# Side-chain swaps in a nanobody directed at an acyl-CoA thioesterase

The target was an acyl-CoA thioesterase from Halorubrum trueperi.

Target sequence: MSAGMAEPVELFGAYPNTVVMSYEYNWKIRFDDIDRAGVLFYPELFRASHRAVEDYMEDIGFQFGEIVEEGWGMPVVHAEAEYHIPLRYGDLVRIEVTADPGETSVHFDVIGYTDNDEVAFEVGETHVTVDMETFETIEVPPELQEALAE

Starting nanobody sequence, numbered sequentially along the chain: QVQLVESGGGSVQAGGSLRLSCAASGNISNIYVFGWFRQAPGKEREGVAALFLAGGSAYYADSVKGRFTVSLDNAKNTVYLQMNSLKPEDTALYYCAAQEPDDEDGRKYPPSFNYWGQGTQVTVSA

Here is the predicted structure of the unmutated complex.
């Protein structure tokens, strides 16, 4: 089992000619993740993907709970998914998380691979950076910009 | 193109409850956040609560945490502010606000709320 930075990967719909470091998260599909048809119940995809994003942020020093105590937050404002390969009980999924910070938002690409390195799913999750006193959108803090660029 | 109409204000004694409503209409499909703000006489407008729609995250000012709850009824396109345990300090004109992204790809989000209601008065007497 491994977690942390992996080799660079290309993001779907991302900026050409950019090398982006990714964070690896390993997920085994369990019996309570599947529906009556024997395949992954679709909301579990978002739950697993969000956990992977949260783990990545913690790994680079930005635990979501602690950020709010510092006076700002990163609410999700958009999420989307593409399902390519059905996942079933016992499947092993390698999840890779990459981040693309904008001026006032951070987009996370979450790609799940089968053990044959085929893309099973792609999840996009967009967060905005907000001030907790005014609820207004603020620029991504420089410390976070720097951490996401490494 | 977005219109917000607040209702549910009124007078109540300290310790009481009120529920404010904010009916949203127009081209609202791109709204990603609704906010409640208030302004007491002689004071600057302040944030009360915000609801970010995609993740369902709700944020509250410290002065109202545990007493106020923001929620959304998607079927009615109506945002609510449930206000419990009201105090005289909560007396203010309450505004509903909303915002949408600045550009097509969603990479830039405006700092301020662009859409505002006309406000509904809440008066809490001792």
């Amino acid at each position: 089992m491994s977690a942390g930075m992996a080799e660079p990967v290309e993001l779907f719909g991302a900026y050409p000619n950019t090398v982006v470091m990714s964070y690896e998260y390993n997920w085994k599909i369990r019996f309570d993740d599947i529906d009556r048809a024997g395949v992954l119940f679709y909301p579990e995809l978002f739950r697993a993907s969000h956990r992977a994003v949260e783990d990545y942020m913690e790994d680079i020093g930005f635990q979501f709970g602690e950020i709010v105590e510092e006076g700002w937050g990163m609410p999700v404002v958009h999420a989307e998914a593409e399902y390519h390969i059905p996942l079933r009980y016992g499947d092993l999924v390698r999840i890779e998380v990459t981040a693309d910070p904008g001026e006032t938002s951070v987009h996370f690409d979450v790609i799940g691979y089968t053990d044959n390195d085929e893309v099973a799913f792609e999840v996009g999750e967009t967060h905005v950076t907000v001030d907790m006193e005014t609820f207004e959108t603020i620029e991504v803090p420089p410390e976070l910009q720097e951490a996401l660029a490494e | 193109q977005v219109q917000l109409v607040e209702s549910g204000g009124g007078s109540v004694q300290a310790g009481g409850s009120l529920r404010l409503s904010c009916a949203a209409s127009g081209n609202i499909s791109n709204i990603y956040v609704f906010g409640w703000f208030r302004q007491a006489p002689g004071k600057e407008r302040e944030g009360v609560a915000a609801l970010f729609l995609a993740g369902g995250s709700a944020y509250y000012a410290d002065s109202v945490k545990g007493r106020f709850t923001v929620s959304l009824d998607n079927a009615k396109n109506t945002v609510y502010l449930q206000m419990n345990s009201l105090k005289p300090e909560d007396t203010a004109l309450y505004y509903c606000a909303a915002q949408e992204p600045d550009d097509e790809d969603g990479r830039k989000y405006p700092p301020s709320f662009n859409y505002w209601g006309q406000g509904t008065q809440v008066t809490v007497s001792a």

All structures and binding effects described here were computed, and none should be taken as an experimental measurement.

## 1. S112→K/N114→A

The binder carrying S112→K/N114→A, both in CDR3, was predicted to outperform the starting design in binding the target. S112 had only grazed target E136, whereas the longer, positively charged lysine formed a salt bridge with this loop residue. Position 114 had no stable contact as asparagine or alanine. Binder F113 also came to rest against E136, while binder R107 lost its salt bridge to target D100 and its hydrogen bonds nearby. The new charge pair was a plausible source of the gain, although the swaps were not separated. This variant became the parent.

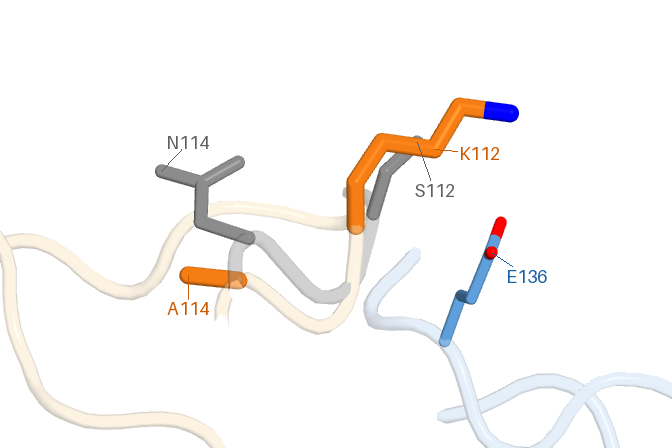
S112→K/N114→A with target E136, showing old side chains in gray, new ones in orange and target residues in blue. Each close-up shows one of several predicted models, with close polar atoms joined by dashes; only those that persist from model to model count as bonds in the text.

## 2. Y59→T/K112→F

The computed annotation for Y59→T/K112→F was affinity-reducing. In CDR2, Y59 had spanned a hydrophobic patch formed by target loop residues P75, V130, M132 and F135. The shorter threonine reached only M132 and F135. In CDR3, phenylalanine at 112 could not form the salt bridge and made only glancing contact with target E136. Either loss could have contributed, and the parent was retained.

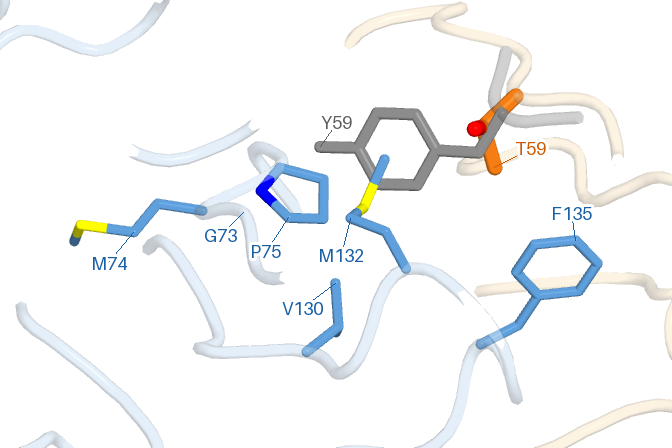
Y59→T with target P75, V130, M132 and F135.

## 3. Y32→R/F52→Y

Against the target, the Y32→R/F52→Y variant was predicted to perform on par with the parent. Arginine at CDR1 position 32 still lay against target strand residue V77, presumably through its aliphatic stem. Tyrosine at CDR2 position 52 kept the contacts of phenylalanine with target P75 and V130.

Elsewhere, binder A54 reached target H78, and R107 regained its links to target D100 and S105. Binder Y109 lost a backbone hydrogen bond to target T137, and F113 lost contact with target F135 and E136. These changes may have offset one another. Neither swap was kept.

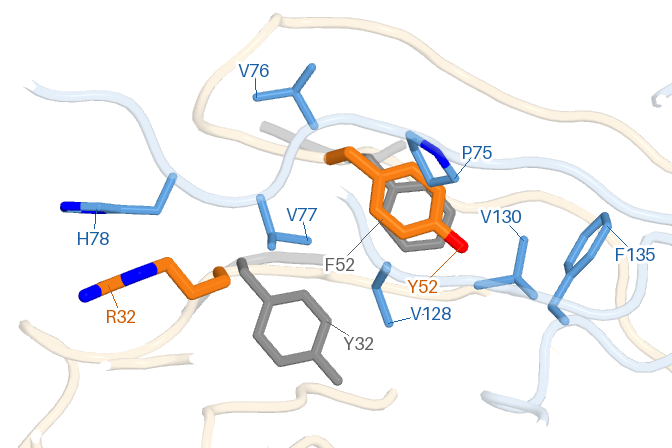
Y32→R/F52→Y with target P75, V77 and V130 among the surrounding residues.

## 4. P110→K/F113→L

Our calculations indicated that P110→K/F113→L strongly disfavored complex formation. In the parent's CDR3, P110 had lightly touched target T137, and F113 had rested against target F135 and E136. The variant could not be placed reliably, so its contacts were unknown. Replacing proline may have loosened the loop, and leucine lacked the broad, flat face that phenylalanine offered to F135. The two effects could not be distinguished, and the parent stood.

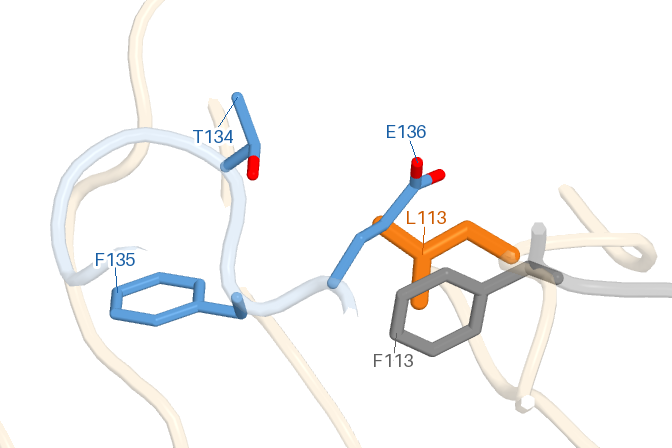
F113→L with target T134, F135 and E136.

## 5. P111→G

With P111→G alone, the nanobody was predicted to bind far less well than the parent. This CDR3 proline had made only marginal contact with target E136 and T137, yet the glycine variant yielded no dependable binding geometry. Proline restricts the backbone, whereas glycine frees it, so P111 probably served to hold CDR3 in a shape that fitted the target loop. The swap was discarded.

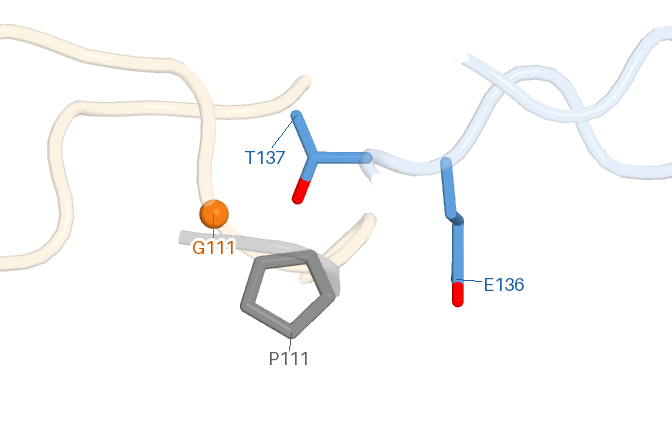
P111→G with target E136 and T137.

## 6. Y109→L

Y109→L was annotated as affinity-reducing in the predictions. In the parent, this CDR3 tyrosine lay against target strand residues V77 and V128 and made a backbone hydrogen bond to target T137. Leucine touched the same residues but lacked that bond. Binder F113 also lost contact with target E136.

Binder R107 recovered its links to target D100 and S105, and P111 gained a main-chain hydrogen bond with T137, but these did not compensate. The result suggested that the larger tyrosine filled this site better than a branched aliphatic side chain. Y109 was retained.

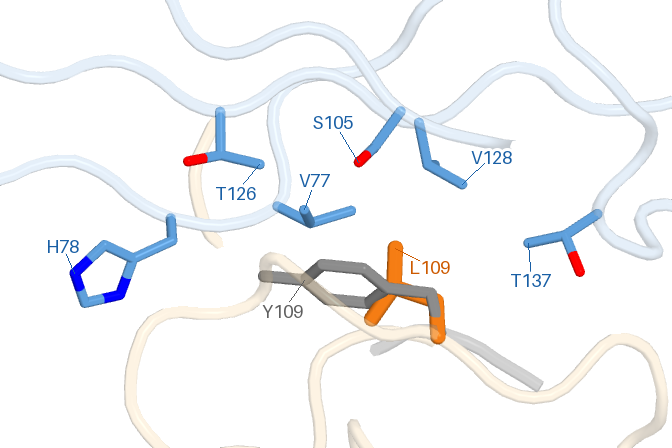
Y109→L with target V77, V128 and T137 among the surrounding residues.

## 7. Y32→H/F113→L

The Y32→H/F113→L variant was expected to perform far worse against the target than the parent, and its position on the target was unresolved. Histidine put a smaller, more polar ring in CDR1, where Y32 had met target V77. Leucine again removed the CDR3 ring that had contacted target F135 and E136. F113→L was shared with round 4, which made it the likelier cause, although it had a companion swap both times. The parent was unchanged.

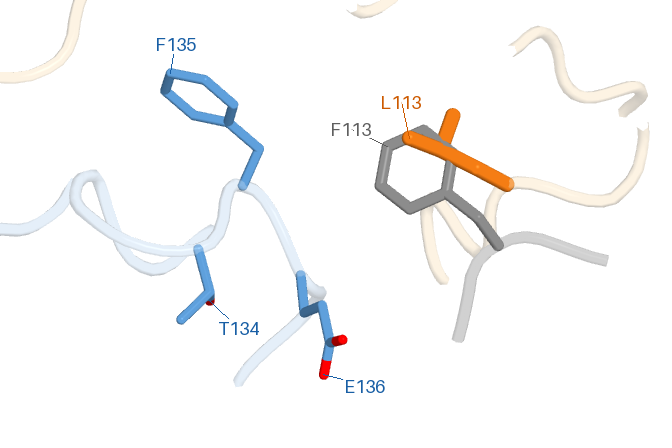
F113→L beside target T134, F135 and E136.

## 8. S57→T

According to our calculations, S57→T favored complex formation relative to the parent. Serine and threonine at this CDR2 position both only brushed target P75, and the salt bridge between binder K112 and target E136 was lost, so the contacts did not explain the gain. The added methyl group may have improved the fit near P75, or the β-branched side chain may have steadied CDR2. The result also suggested that the K112 salt bridge was not essential. This variant became the parent.

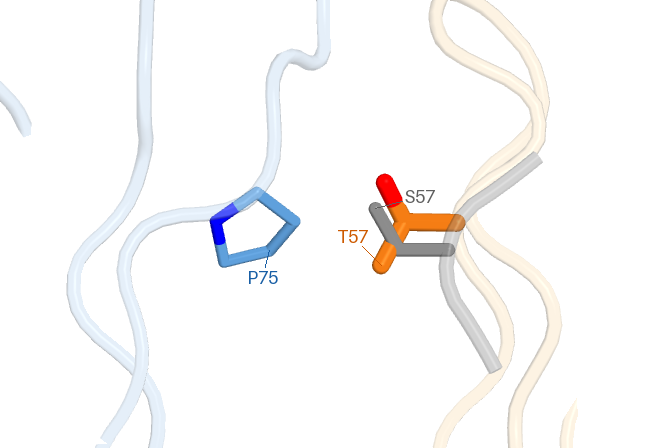
S57→T with target P75.

## 9. N30→Q/A54→Y

The binder bearing N30→Q/A54→Y was predicted to fall far short of the parent in binding, and no trustworthy complex emerged. N30 in CDR1 had made no lasting contact with the target. A54 in CDR2 had fitted its methyl group against target V76 and V77, where a loop entered a strand. Crowding by the much larger tyrosine was a reasonable explanation, although an effect of glutamine could not be excluded. Both swaps were dropped.

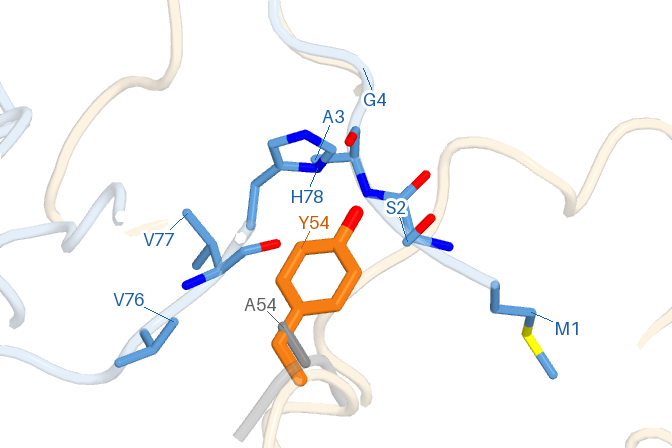
A54→Y, with the variant laid onto the parent's pose, near target V76, V77, H78 and M1 to G4.

## 10. P101→G/D103→E

The predicted annotation for P101→G/D103→E was strongly affinity-reducing. Neither of these binder CDR3 positions made steady contact with the target before or after the swaps. Nevertheless, the nanobody shifted on the target, and binder P110 lost a backbone hydrogen bond to target T137. The effect was therefore probably indirect, with a freer backbone at 101 or a longer acidic side chain at 103 altering the loop's shape. The parent was kept.

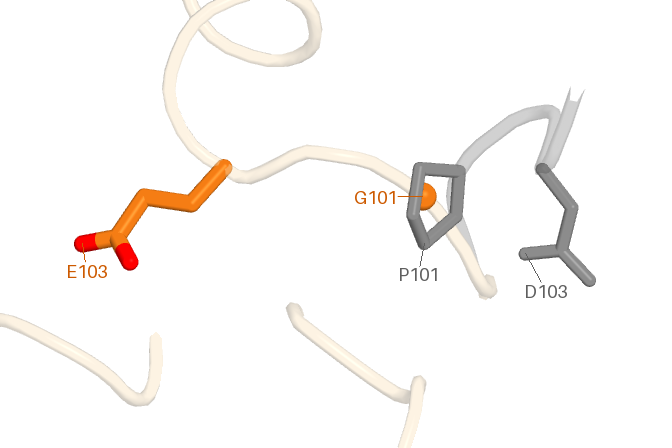
P101→G/D103→E, with the old binder laid onto the new pose and no target residue close enough to be drawn.

## 11. S29→R

In the models, the S29→R variant performed about as well against the target as the parent. Neither serine nor arginine at this CDR1 position engaged the target consistently. The added length and positive charge apparently found no partner, and the swap was not carried forward.

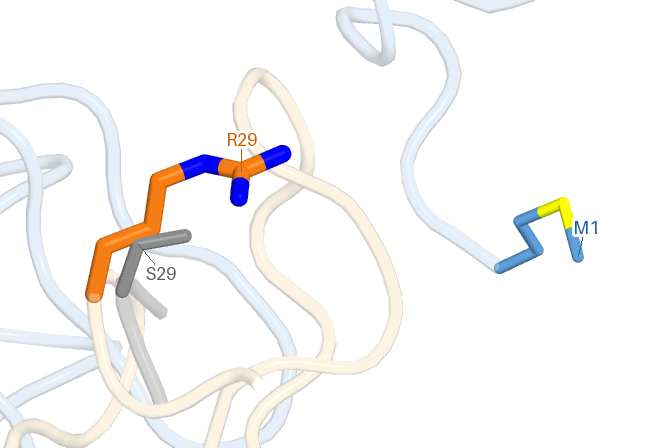
S29→R with target M1.

## 12. F34→Y/Y59→W

Our calculations indicated that F34→Y/Y59→W weighed heavily against complex formation, leaving no well-defined binding mode. F34 in CDR1 had no stable target contact, so an added hydroxyl there would more likely have acted on the nanobody's own structure. Y59 in CDR2 had covered target P75, V130, M132 and F135, and the fused rings of tryptophan may have been too bulky for that patch. Neither explanation was tested alone, and the parent remained in place.

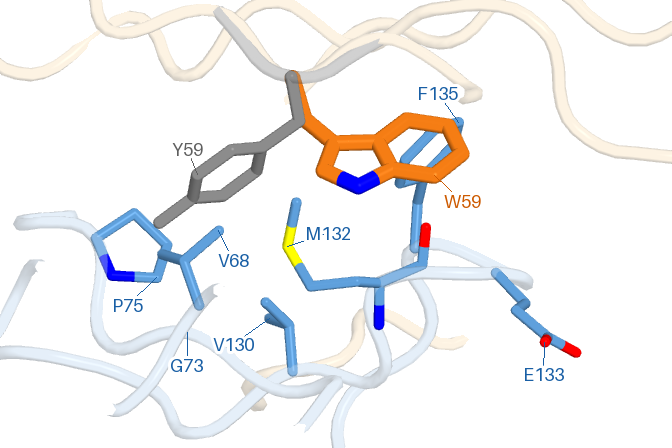
Y59→W, with the variant laid onto the parent's pose, near target P75, V130, M132 and F135.

## 13. F34→H/Y59→H

Carrying F34→H/Y59→H, the binder was predicted to underperform the parent. Position 34 still made no steady target contact. Like threonine in round 2, histidine at 59 kept target M132 and F135 but lost P75 and V130. Hydrogen bonding to target T137 was rearranged, with binder Y32 and P111 gaining bonds and Y109 losing its own. Together, the variants at 59 suggested that tyrosine was well sized for this patch, although each had included another swap. This pair was not adopted.

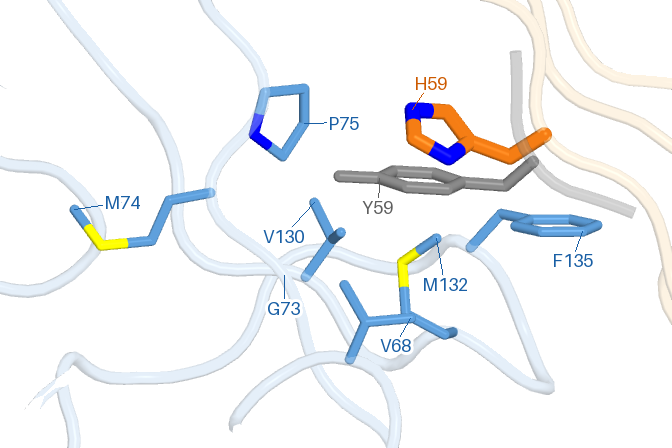
Y59→H with target P75, V130, M132 and F135 among the surrounding residues.

## 14. L53→Y/P111→A

L53→Y/P111→A received a computed annotation of affinity-reducing. CDR2 position 53 had no persistent target contact with either side chain, but neighboring binder A54 lost contact with target V76. In CDR3, alanine at 111 made a backbone hydrogen bond to target T137, which the proline had only grazed.

The predicted loss was milder than with P111→G, consistent with alanine restraining the backbone more than glycine but less than proline. A disturbance of CDR2 by tyrosine could also have contributed. The parent was retained.

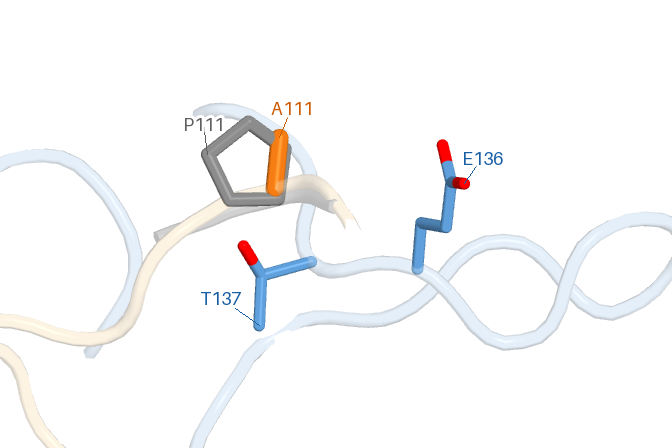
P111→A with target E136 and T137.

## 15. Y32→F/L53→P

Against the target, the Y32→F/L53→P variant was predicted to perform better than the parent. Phenylalanine at CDR1 position 32 preserved the contact with target V77 and added one with target T137. Without its hydroxyl, the ring may have settled more readily against the nonpolar parts of these side chains. Proline at 53, like leucine, made no steady target contact, but it may have stiffened CDR2 between the contacting residues F52 and A54. The gain could not be assigned to either swap, and both were carried into the new parent.

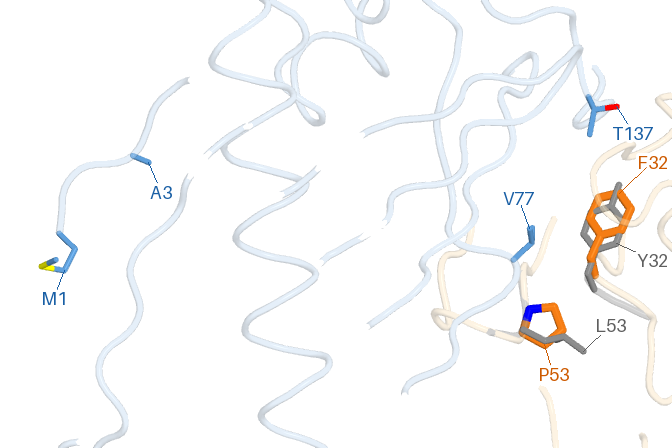
Y32→F/L53→P with target M1, A3, V77 and T137.

## 16. Y109→F/F113→G

By our calculations, Y109→F/F113→G made complex formation far less favorable. In the parent's CDR3, Y109 had lain against target V77, S105, T126 and V128, with backbone hydrogen bonds to target T104 and T137. F113 had contacted target F135 and E136. The variant had no reliable placement on the target.

Phenylalanine removed only the hydroxyl at 109, whereas glycine removed the whole side chain at 113 and freed the backbone. Loss of the F113 ring was the more likely cause, in keeping with rounds 4 and 7, but it was not isolated. Neither swap was kept.

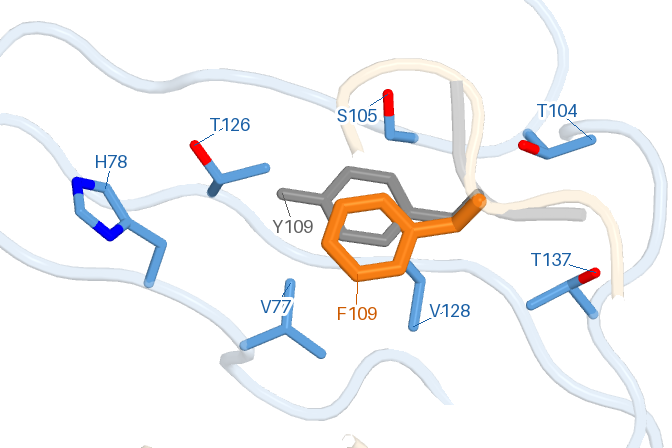
Y109→F with target V77, T104, S105, T126, V128 and T137.

## Final design

The best design came from round 15 and carried Y32→F/L53→P/S57→T/S112→K/N114→A. It was predicted to bind far better than the starting nanobody, and its interface was modelled with confidence.

Final nanobody sequence: QVQLVESGGGSVQAGGSLRLSCAASGNISNIFVFGWFRQAPGKEREGVAALFPAGGTAYYADSVKGRFTVSLDNAKNTVYLQMNSLKPEDTALYYCAAQEPDDEDGRKYPPKFAYWGQGTQVTVSA

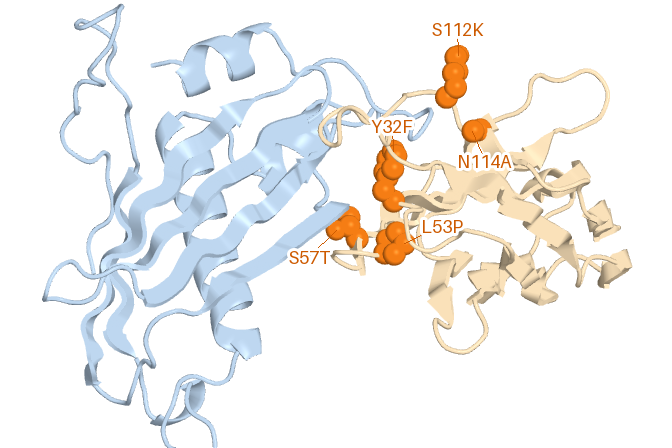
The whole final complex, with the target in pale blue, the binder in pale orange and side chains that differ from the start as orange spheres.

## What the predictions favored at this target

The predictions favored aromatic side chains over a largely hydrophobic surface of strands and loops. Binder F52 and Y59 covered target P75 and V130, with Y59 extending to M132 and F135. Binder F113 met target F135 and E136, Y109 lay across target V77, S105, T126 and V128, and F32 contacted target V77 and T137. Small residues completed the fit, with binder A50 against target F135, A54 against V76 and V77, and T57 against P75.

Polar contacts complemented this surface. In the final model, binder R107, K108 and K112 formed salt bridges with target D100, E103 and E136, respectively, although those of R107 and K112 came and went between designs. Backbone hydrogen bonds tied CDR3 to target T104, S105 and T137.

The clearest preferences, each from a single swap, were for threonine over serine at binder position 57, tyrosine over leucine at 109 and proline over glycine at 111. Paired swaps further suggested avoiding loss of the F113 ring, a smaller or larger residue at 59, bulk at 54, and replacement of binder P101 or P110. Overall, the predictions favored well-sized aromatic contacts, basic residues facing the target's acidic groups, and a CDR3 that kept its prolines.